Swapping side chains on a minibinder for RimM

The target was the ribosome maturation factor RimM from Myxococcota, possibly a single domain of it, and the binder was a 65-residue miniprotein.

Target sequence: MAPPAEGELVPVGVVSKPHGVKGEVRLHPFNADSPLWGKKQKKRLAEAFLAAPGEGPRPCVVTSARKGPKYVILTLEGVVGREAADALRGHELHIPREALPPLAEDEFYLLDLEGLALERDGERVGEVARVLEYPASVCLEVRFPDGVREIPILEPWVQGIDVEAGVIELGPWDDLPVRD

Starting design: MKKRINIRLRYPEGETIDFVIEKVDGKWKLVSVTFEGFKNDDEIDEYRIVVEAIVRHFSDLLGLR

Folding the sequences together gives this model.
Amino acid sequence: MAPPAEGELVPVGVVSKPHGVKGEVRLHPFNADSPLWGKKQKKRLAEAFLAAPGEGPRPCVVTSARKGPKYVILTLEGVVGREAADALRGHELHIPREALPPLAEDEFYLLDLEGLALERDGERVGEVARVLEYPASVCLEVRFPDGVREIPILEPWVQGIDVEAGVIELGPWDDLPVRD
Amino acid sequence: MKKRINIRLRYPEGETIDFVIEKVDGKWKLVSVTFEGFKNDDEIDEYRIVVEAIVRHFSDLLGLR
Repeated sequence: MAPPAEGELVPVGVVSKPHGVKGEVRLHPFNADSPLWGKKQKKRLAEAFLAAPGEGPRPCVVTSARKGPKYVILTLEGVVGREAADALRGHELHIPREALPPLAEDEFYLLDLEGLALERDGERVGEVARVLEYPASVCLEVRFPDGVREIPILEPWVQGIDVEAGVIELGPWDDLPVRD
Repeated sequence: MKKRINIRLRYPEGETIDFVIEKVDGKWKLVSVTFEGFKNDDEIDEYRIVVEAIVRHFSDLLGLR
């Protein structure tokens, strides 16, 4: 087993400022849509860690997590009053990777998509160069042997995403224009 | 070819943050950020902390190693 210091801890959000005067903090999730912040997920925060910028994570105890529309309001053991909460600005919350909730079958983290191979009928046909967010859609910028295309993350073009395997299953793609 | 990623964060009251990151010397760096729909500079400063944290961890969050 890897040593605890080399255990797979993943950052899940950043403390931006105190919430109120009693020691609560605002945590901004890196993935606001994650079920991690739902009502029945407190167990997943049972082993938690805070890291100051440029420093390694140190254990902390999350005593409550209440999701709001823009951020999560955390209470942490030992953090009492506005000044103690303010000292946590910029600190990042980490949990073990194993504590992350499983994604729904059609969910993924946009940040996991760069570099994934695109396959059609088991054949590798391209690679994600970047994730593009437009007001009405999210697209992948994909490098193919013959050029770059924008592929909407919608059927029929994207038929499956398997981040663990590193593969995106494409439908018909060659009718999409090459951008250069 | 430069590797740049454009990211938009949307918030419930219509606020948006658009930012661009670029890989320079093996590390992702913030190229530009635009805040829209925020009330004042204090609120923007709060969310700048968020953007900086995303950029700091970007390679880890994407699984690029």

The starting design lay with its helix across the target's strands. In the middle, binder Y47, I49, V50, A53 and I54 covered a patch formed by target V14, S16, H28 and F30. At one end, binder E46 hydrogen-bonded to target S16 and H28 and made a salt bridge with R26, while binder E13, E15 and E43 gathered around target K70. Toward the other end, binder R56 and H57 engaged target E92, and binder L61 and L62 leaned on target L111.

All the structures described here, and every gain, loss or unchanged result, are estimates from computation rather than measurements. Each variant was built on the running best and compared with it.

1. The first variant swapped H to N at position 57, and predicted affinity increased. Histidine had touched target P11, F30 and E92. The smaller asparagine gave up F30 but kept P11 and the hydrogen bond to E92. The binder resettled, bringing its R56 against target P53, so a compact polar group may have let the helix sit more comfortably. This became the running best.

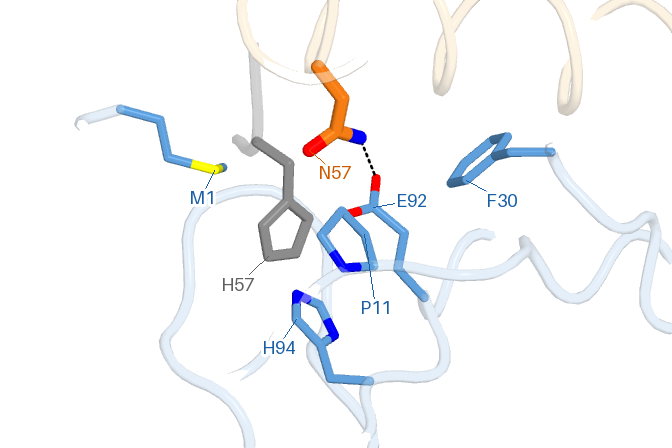
H to N at binder position 57, with the old side chain gray, the new one orange, and target residues including P11, F30 and E92 blue. Only one of the repeated predictions is pictured each time, with dashes for its possible hydrogen bonds; a bond that most other predictions lack is treated as absent in the text.

2. With N to D at position 6, R to S at 56 and R to E at 65, the modelled interface deteriorated. Binder R56 had rested on target P53 and paired with E92, which the short, uncharged serine only grazed. Position 65 lost faint contacts with target E114 and R130, and position 6 stayed clear of the target. The missing salt bridge was a plausible cause, though not an isolated one.

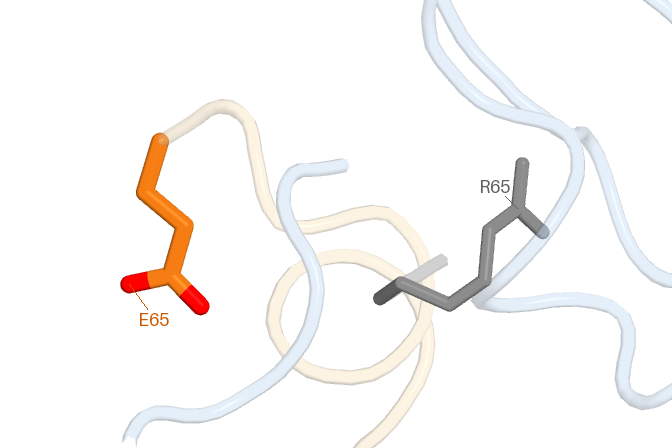
R to E at binder position 65, with the old binder overlaid on the new pose and no target residue near enough to draw.

3. Swapping G to Q at position 63 decreased predicted affinity. Glycine had brushed target L111, whereas glutamine found no lasting partner and the binder moved. In this setting, the longer side chain apparently offered nothing in return for the disturbance.

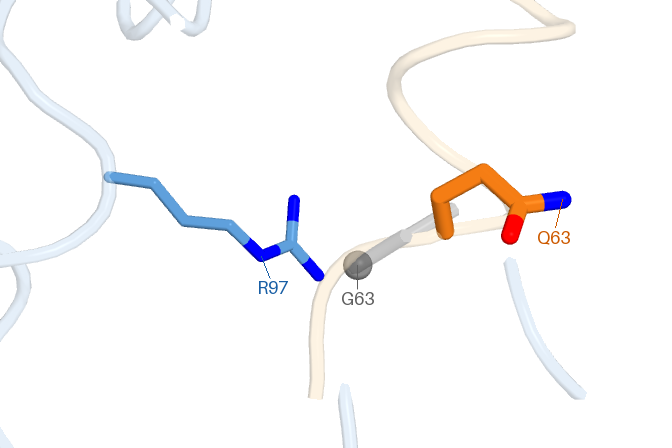
G to Q at binder position 63, with target R97 and the old binder overlaid on the new pose.

4. E to R at position 46 came with L to I at 64, and predicted affinity decreased sharply. No reliable bound arrangement emerged. Binder L64 had touched target V131, and binder E46 had engaged target S16, K17, R26 and H28. Placing a positive charge beside K17 and R26 probably caused repulsion, although the second swap may have contributed.

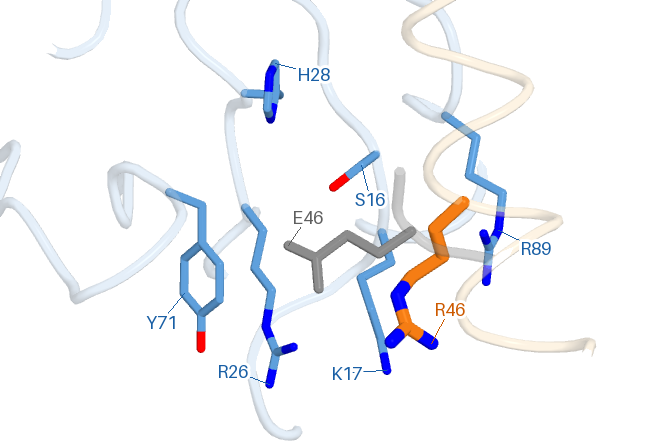
E to R at binder position 46, among target S16, K17, R26 and H28.

5. The modelled interface improved after K to P at position 2, L to R at 9 and L to I at 62. Binder L9 had only skimmed target L111, but in the adjusted pose arginine hydrogen-bonded to the backbone of target P29 and F30. Its long side chain is well suited to reaching backbone carbonyls. Position 62 traded one set of light contacts for another, and position 2 had no regular partner. All three swaps were carried forward.

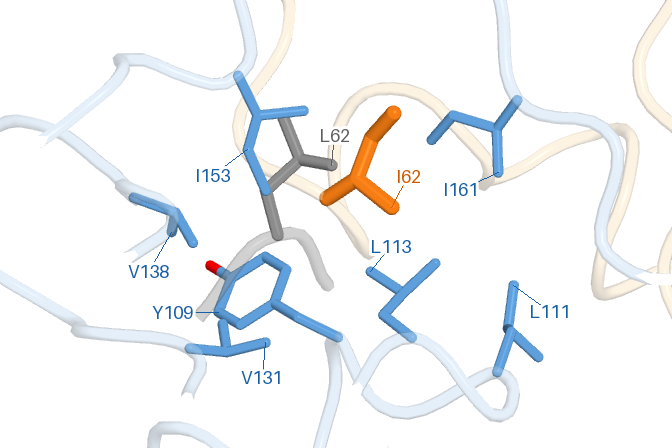
L to I at binder position 62, with target residues including Y109, L111, V138 and I153.

6. For M to S at position 1 with I to K at 5, predicted affinity increased. Binder M1 had grazed target E169 and binder I5 had lain against target I161, yet neither replacement held a contact. The binder shifted, and its N6 lost a backbone hydrogen bond to target I161. These losses did not explain the gain. The variant became the running best.

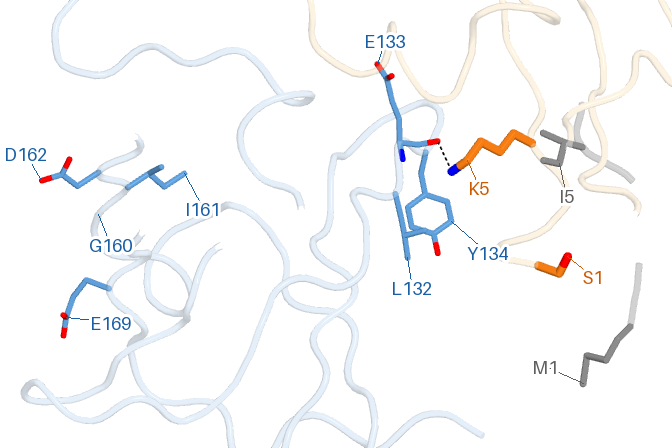
I to K at binder position 5 and M to S at 1, with target residues including I161 and E169.

7. Combining N to L at position 6 with N to H at 57 made the modelled interface deteriorate markedly. Leucine reached target P135 and histidine regained target F30, but the binder moved and its R9 lost the hydrogen bond to the F30 backbone. Together with the first variant, this suggested that asparagine suited position 57 better, though the leucine's share was unknown.

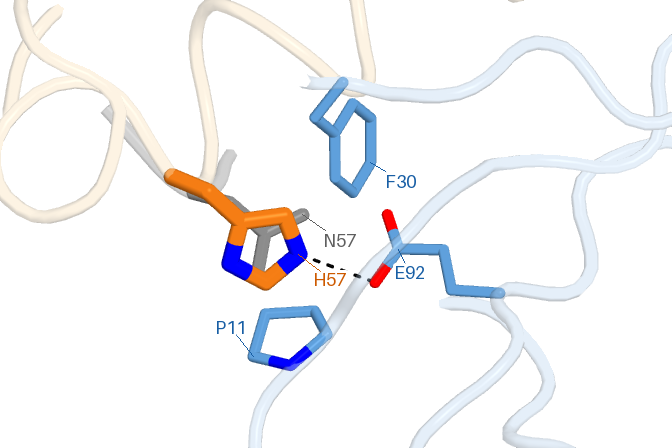
N to H at binder position 57, beside target P11, F30 and E92.

8. A large decrease in predicted affinity followed K to R at position 5, E to M at 46 and A to P at 53. The binder could no longer be placed with confidence. Binder K5 had been free of the target, but methionine could not reproduce the salt bridge and hydrogen bonds of binder E46. Proline also tends to break helices, and here it replaced the alanine resting on target V14 and F30. Either could have been enough.

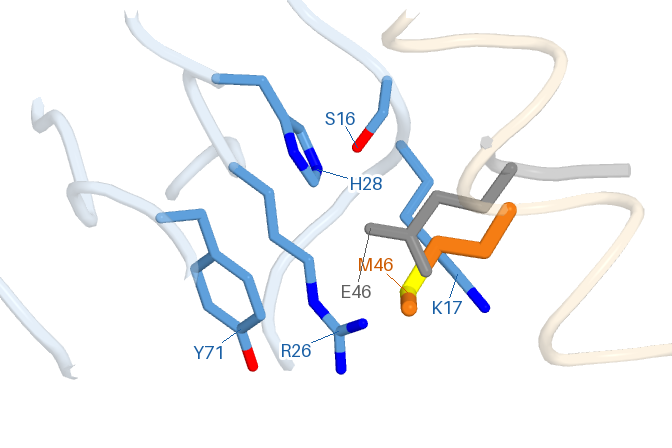
E to M at binder position 46, with the variant overlaid on the earlier pose near target S16, K17, R26 and H28.

9. F to Y at position 58 left predicted affinity essentially unchanged. Phenylalanine had made no consistent contact, and tyrosine merely brushed target L111 and D112. The added hydroxyl seemed too peripheral to matter, and the swap was not kept.

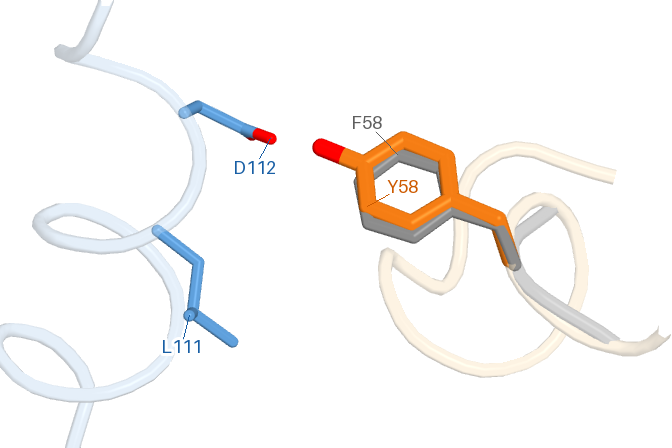
F to Y at binder position 58, near target L111 and D112, with the old binder overlaid on the new pose.

10. With P to G at position 2, E to D at 46 and R to I at 56, the modelled interface deteriorated severely. Aspartate kept the negative charge but paired with target K17 and R89, abandoning R26 and the hydrogen bonds to S16 and H28. Isoleucine lost arginine's hold on target P53 and E92, while position 2 remained unengaged. Glutamate's extra length may have mattered as well as its charge, but the simultaneous loss at 56 clouded that reading.

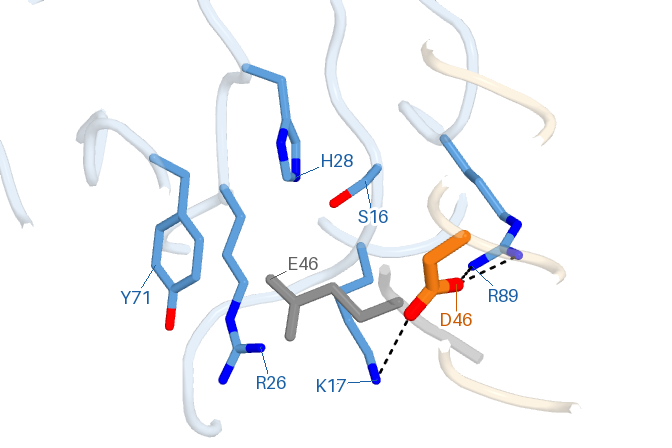
E to D at binder position 46, among target S16, K17, R26, H28 and R89.

11. Predicted affinity decreased steeply with R to W at position 9, E to V at 13 and L to F at 61. Tryptophan lost the hydrogen bond to the target's F30 backbone, and valine lost the salt bridge to target K70. Phenylalanine touched target F30, as leucine had. As the binder moved, its E43 also left K70, and new salt bridges from binder D42 to target K17 and R89 evidently did not compensate.

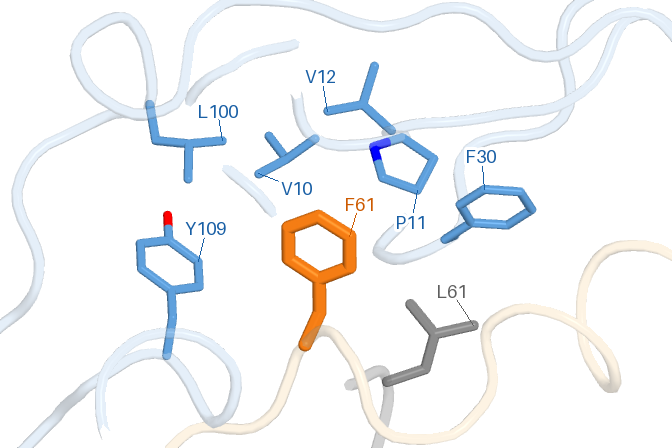
L to F at binder position 61, near target P11 and F30, with the old binder overlaid on the new pose.

12. After R to E at position 9 and I to S at 54, the modelled interface deteriorated. Glutamate cannot donate a hydrogen bond to a carbonyl, and the link to the target's F30 backbone disappeared. Serine hardly reached F30, which isoleucine had covered. Binder N57 picked up F30 in the altered pose, but both swaps had probably weakened the hold on this loop.

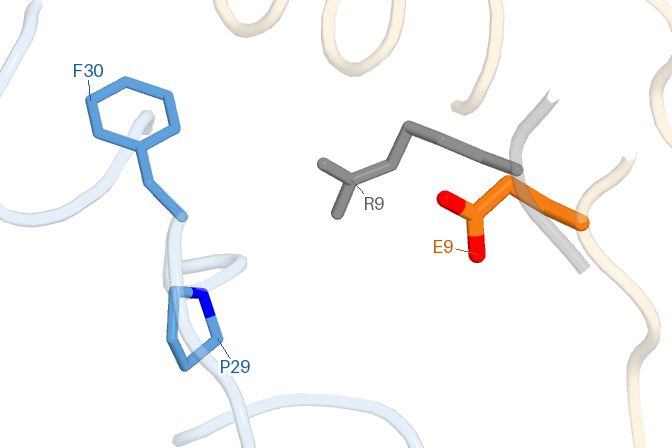
R to E at binder position 9, beside target P29 and F30.

13. Swapping K to R at position 23 made no appreciable difference to predicted affinity. Neither side chain engaged the target, and the charge was conserved. Binder R65 gained a contact with target Y109, without evident benefit, and the running best stood.

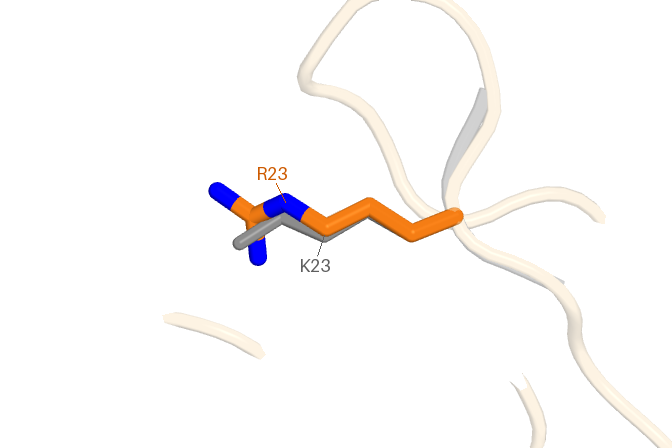
K to R at binder position 23, with the old binder overlaid on the new pose and no target residue within drawing range.

14. E to D at position 43, V to G at 50 and G to M at 63 together produced a large decrease in predicted affinity. The shorter acid lost target K70, and glycine surrendered most of valine's contact with target V14 and H28. Methionine only skimmed target F108, Y109 and L110, and binder R9 lost its bond to target F30. Hollowing out the helix's central contact was a likely contributor.

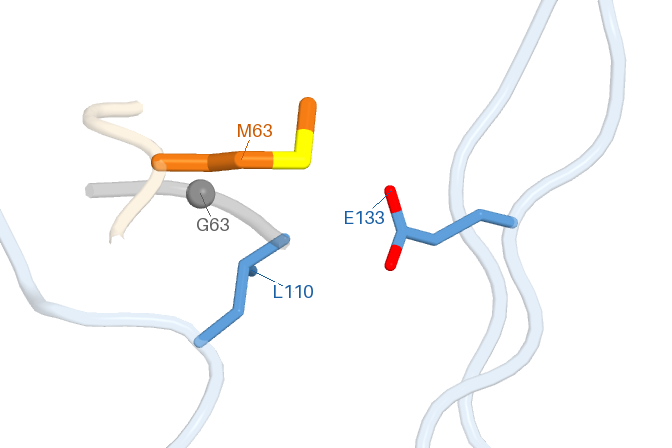
G to M at binder position 63, with target L110 and E133.

15. The swaps T to V at position 16, D to V at 60 and G to Q at 63 improved the modelled interface. None of the old residues had held a contact. Binder V60 now sat against target P11, a nonpolar surface suited to valine. Binder Q63 lay on target L111 and made backbone-to-backbone hydrogen bonds with L110 and L111, while binder V16 stayed clear. The glutamine swap alone had lowered predicted affinity in the third variant, so its effect apparently depended on the surrounding sequence. All three entered the running best.

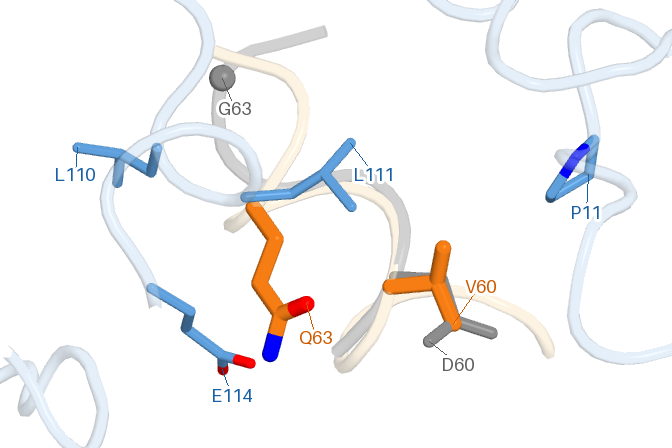
G to Q at binder position 63 and D to V at 60, near target P11, L110 and L111, with the old binder overlaid on the new pose.

16. Y to Q at position 11 decreased predicted affinity. Tyrosine had only brushed target K70, and glutamine made no lasting contact. However, the binder moved, its R9 lost the bond to target F30, and its P12 left target P69. The aromatic ring may have helped position its neighbours.

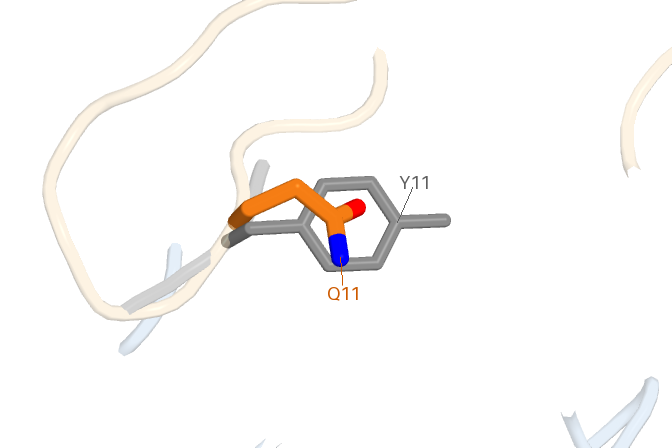
Y to Q at binder position 11, with the old binder overlaid on the new pose and no target residue close enough to show.

17. The modelled interface held level with Y to H at position 47. Both rings lay against target H28, suggesting that either flat side chain could serve. Small contact changes elsewhere brought no net gain, and tyrosine was retained.

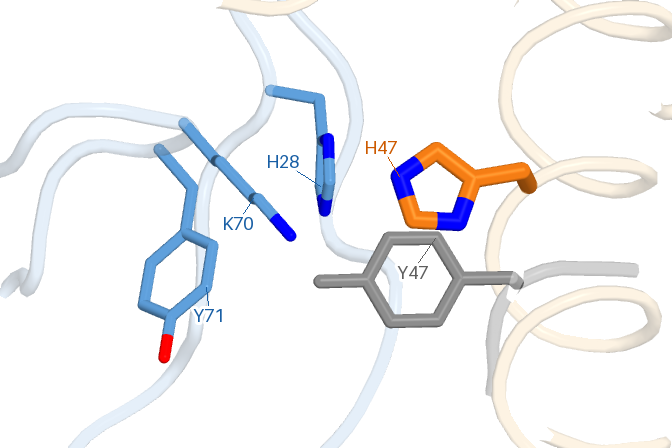
Y to H at binder position 47, near target H28, K70 and Y71.

18. With R to H at position 9, predicted affinity decreased. Histidine made neither of arginine's hydrogen bonds to the target's P29 and F30 backbone. Binder P12 also lost target P69 and K70, and binder E43 lost K70. This lone swap supported the inference that arginine's reach and hydrogen-bond donors helped seat the binder.

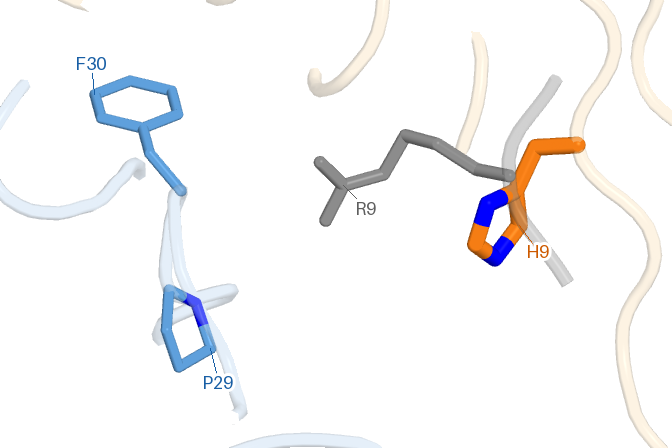
R to H at binder position 9, beside target P29 and F30.

The best design overall was variant 15, which included the swaps from variants 1, 5 and 6. Its predicted affinity was far higher than the starting design's, and its interface was modelled with confidence.

Final design: SPKRKNIRRRYPEGEVIDFVIEKVDGKWKLVSVTFEGFKNDDEIDEYRIVVEAIVRNFSVLIQLR

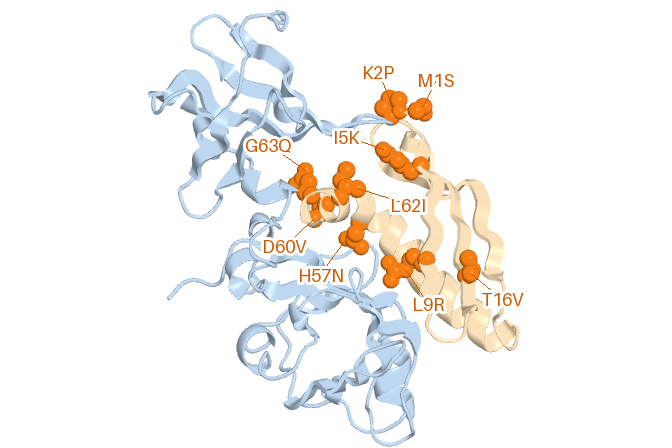
The whole final complex, with the target pale blue, the binder pale orange, and side chains that differ from the start as orange spheres.

The predictions favored a helix with nonpolar side chains at binder positions 50, 53, 54 and 61 over target V14, H28 and F30, and a ring at 47 against H28. Around this core they favored binder E46 facing target S16, R26 and H28, glutamates at 13, 15 and 43 around target K70, and binder R56 and N57 at target E92. Arginine at 9, reaching the target's P29 and F30 backbone, had direct support from a single swap, as did tyrosine at 11. Binder V60 on target P11 and Q63 along target L110 and L111 were favored only as part of a group.

The predictions argued against replacing binder R9 or Y11 and against histidine at 57. With less certainty, because the swaps came in combinations, they disfavored altering binder E46 or R56, removing or shortening the acids around target K70, shrinking positions 50 or 54, and putting proline in the middle of the helix.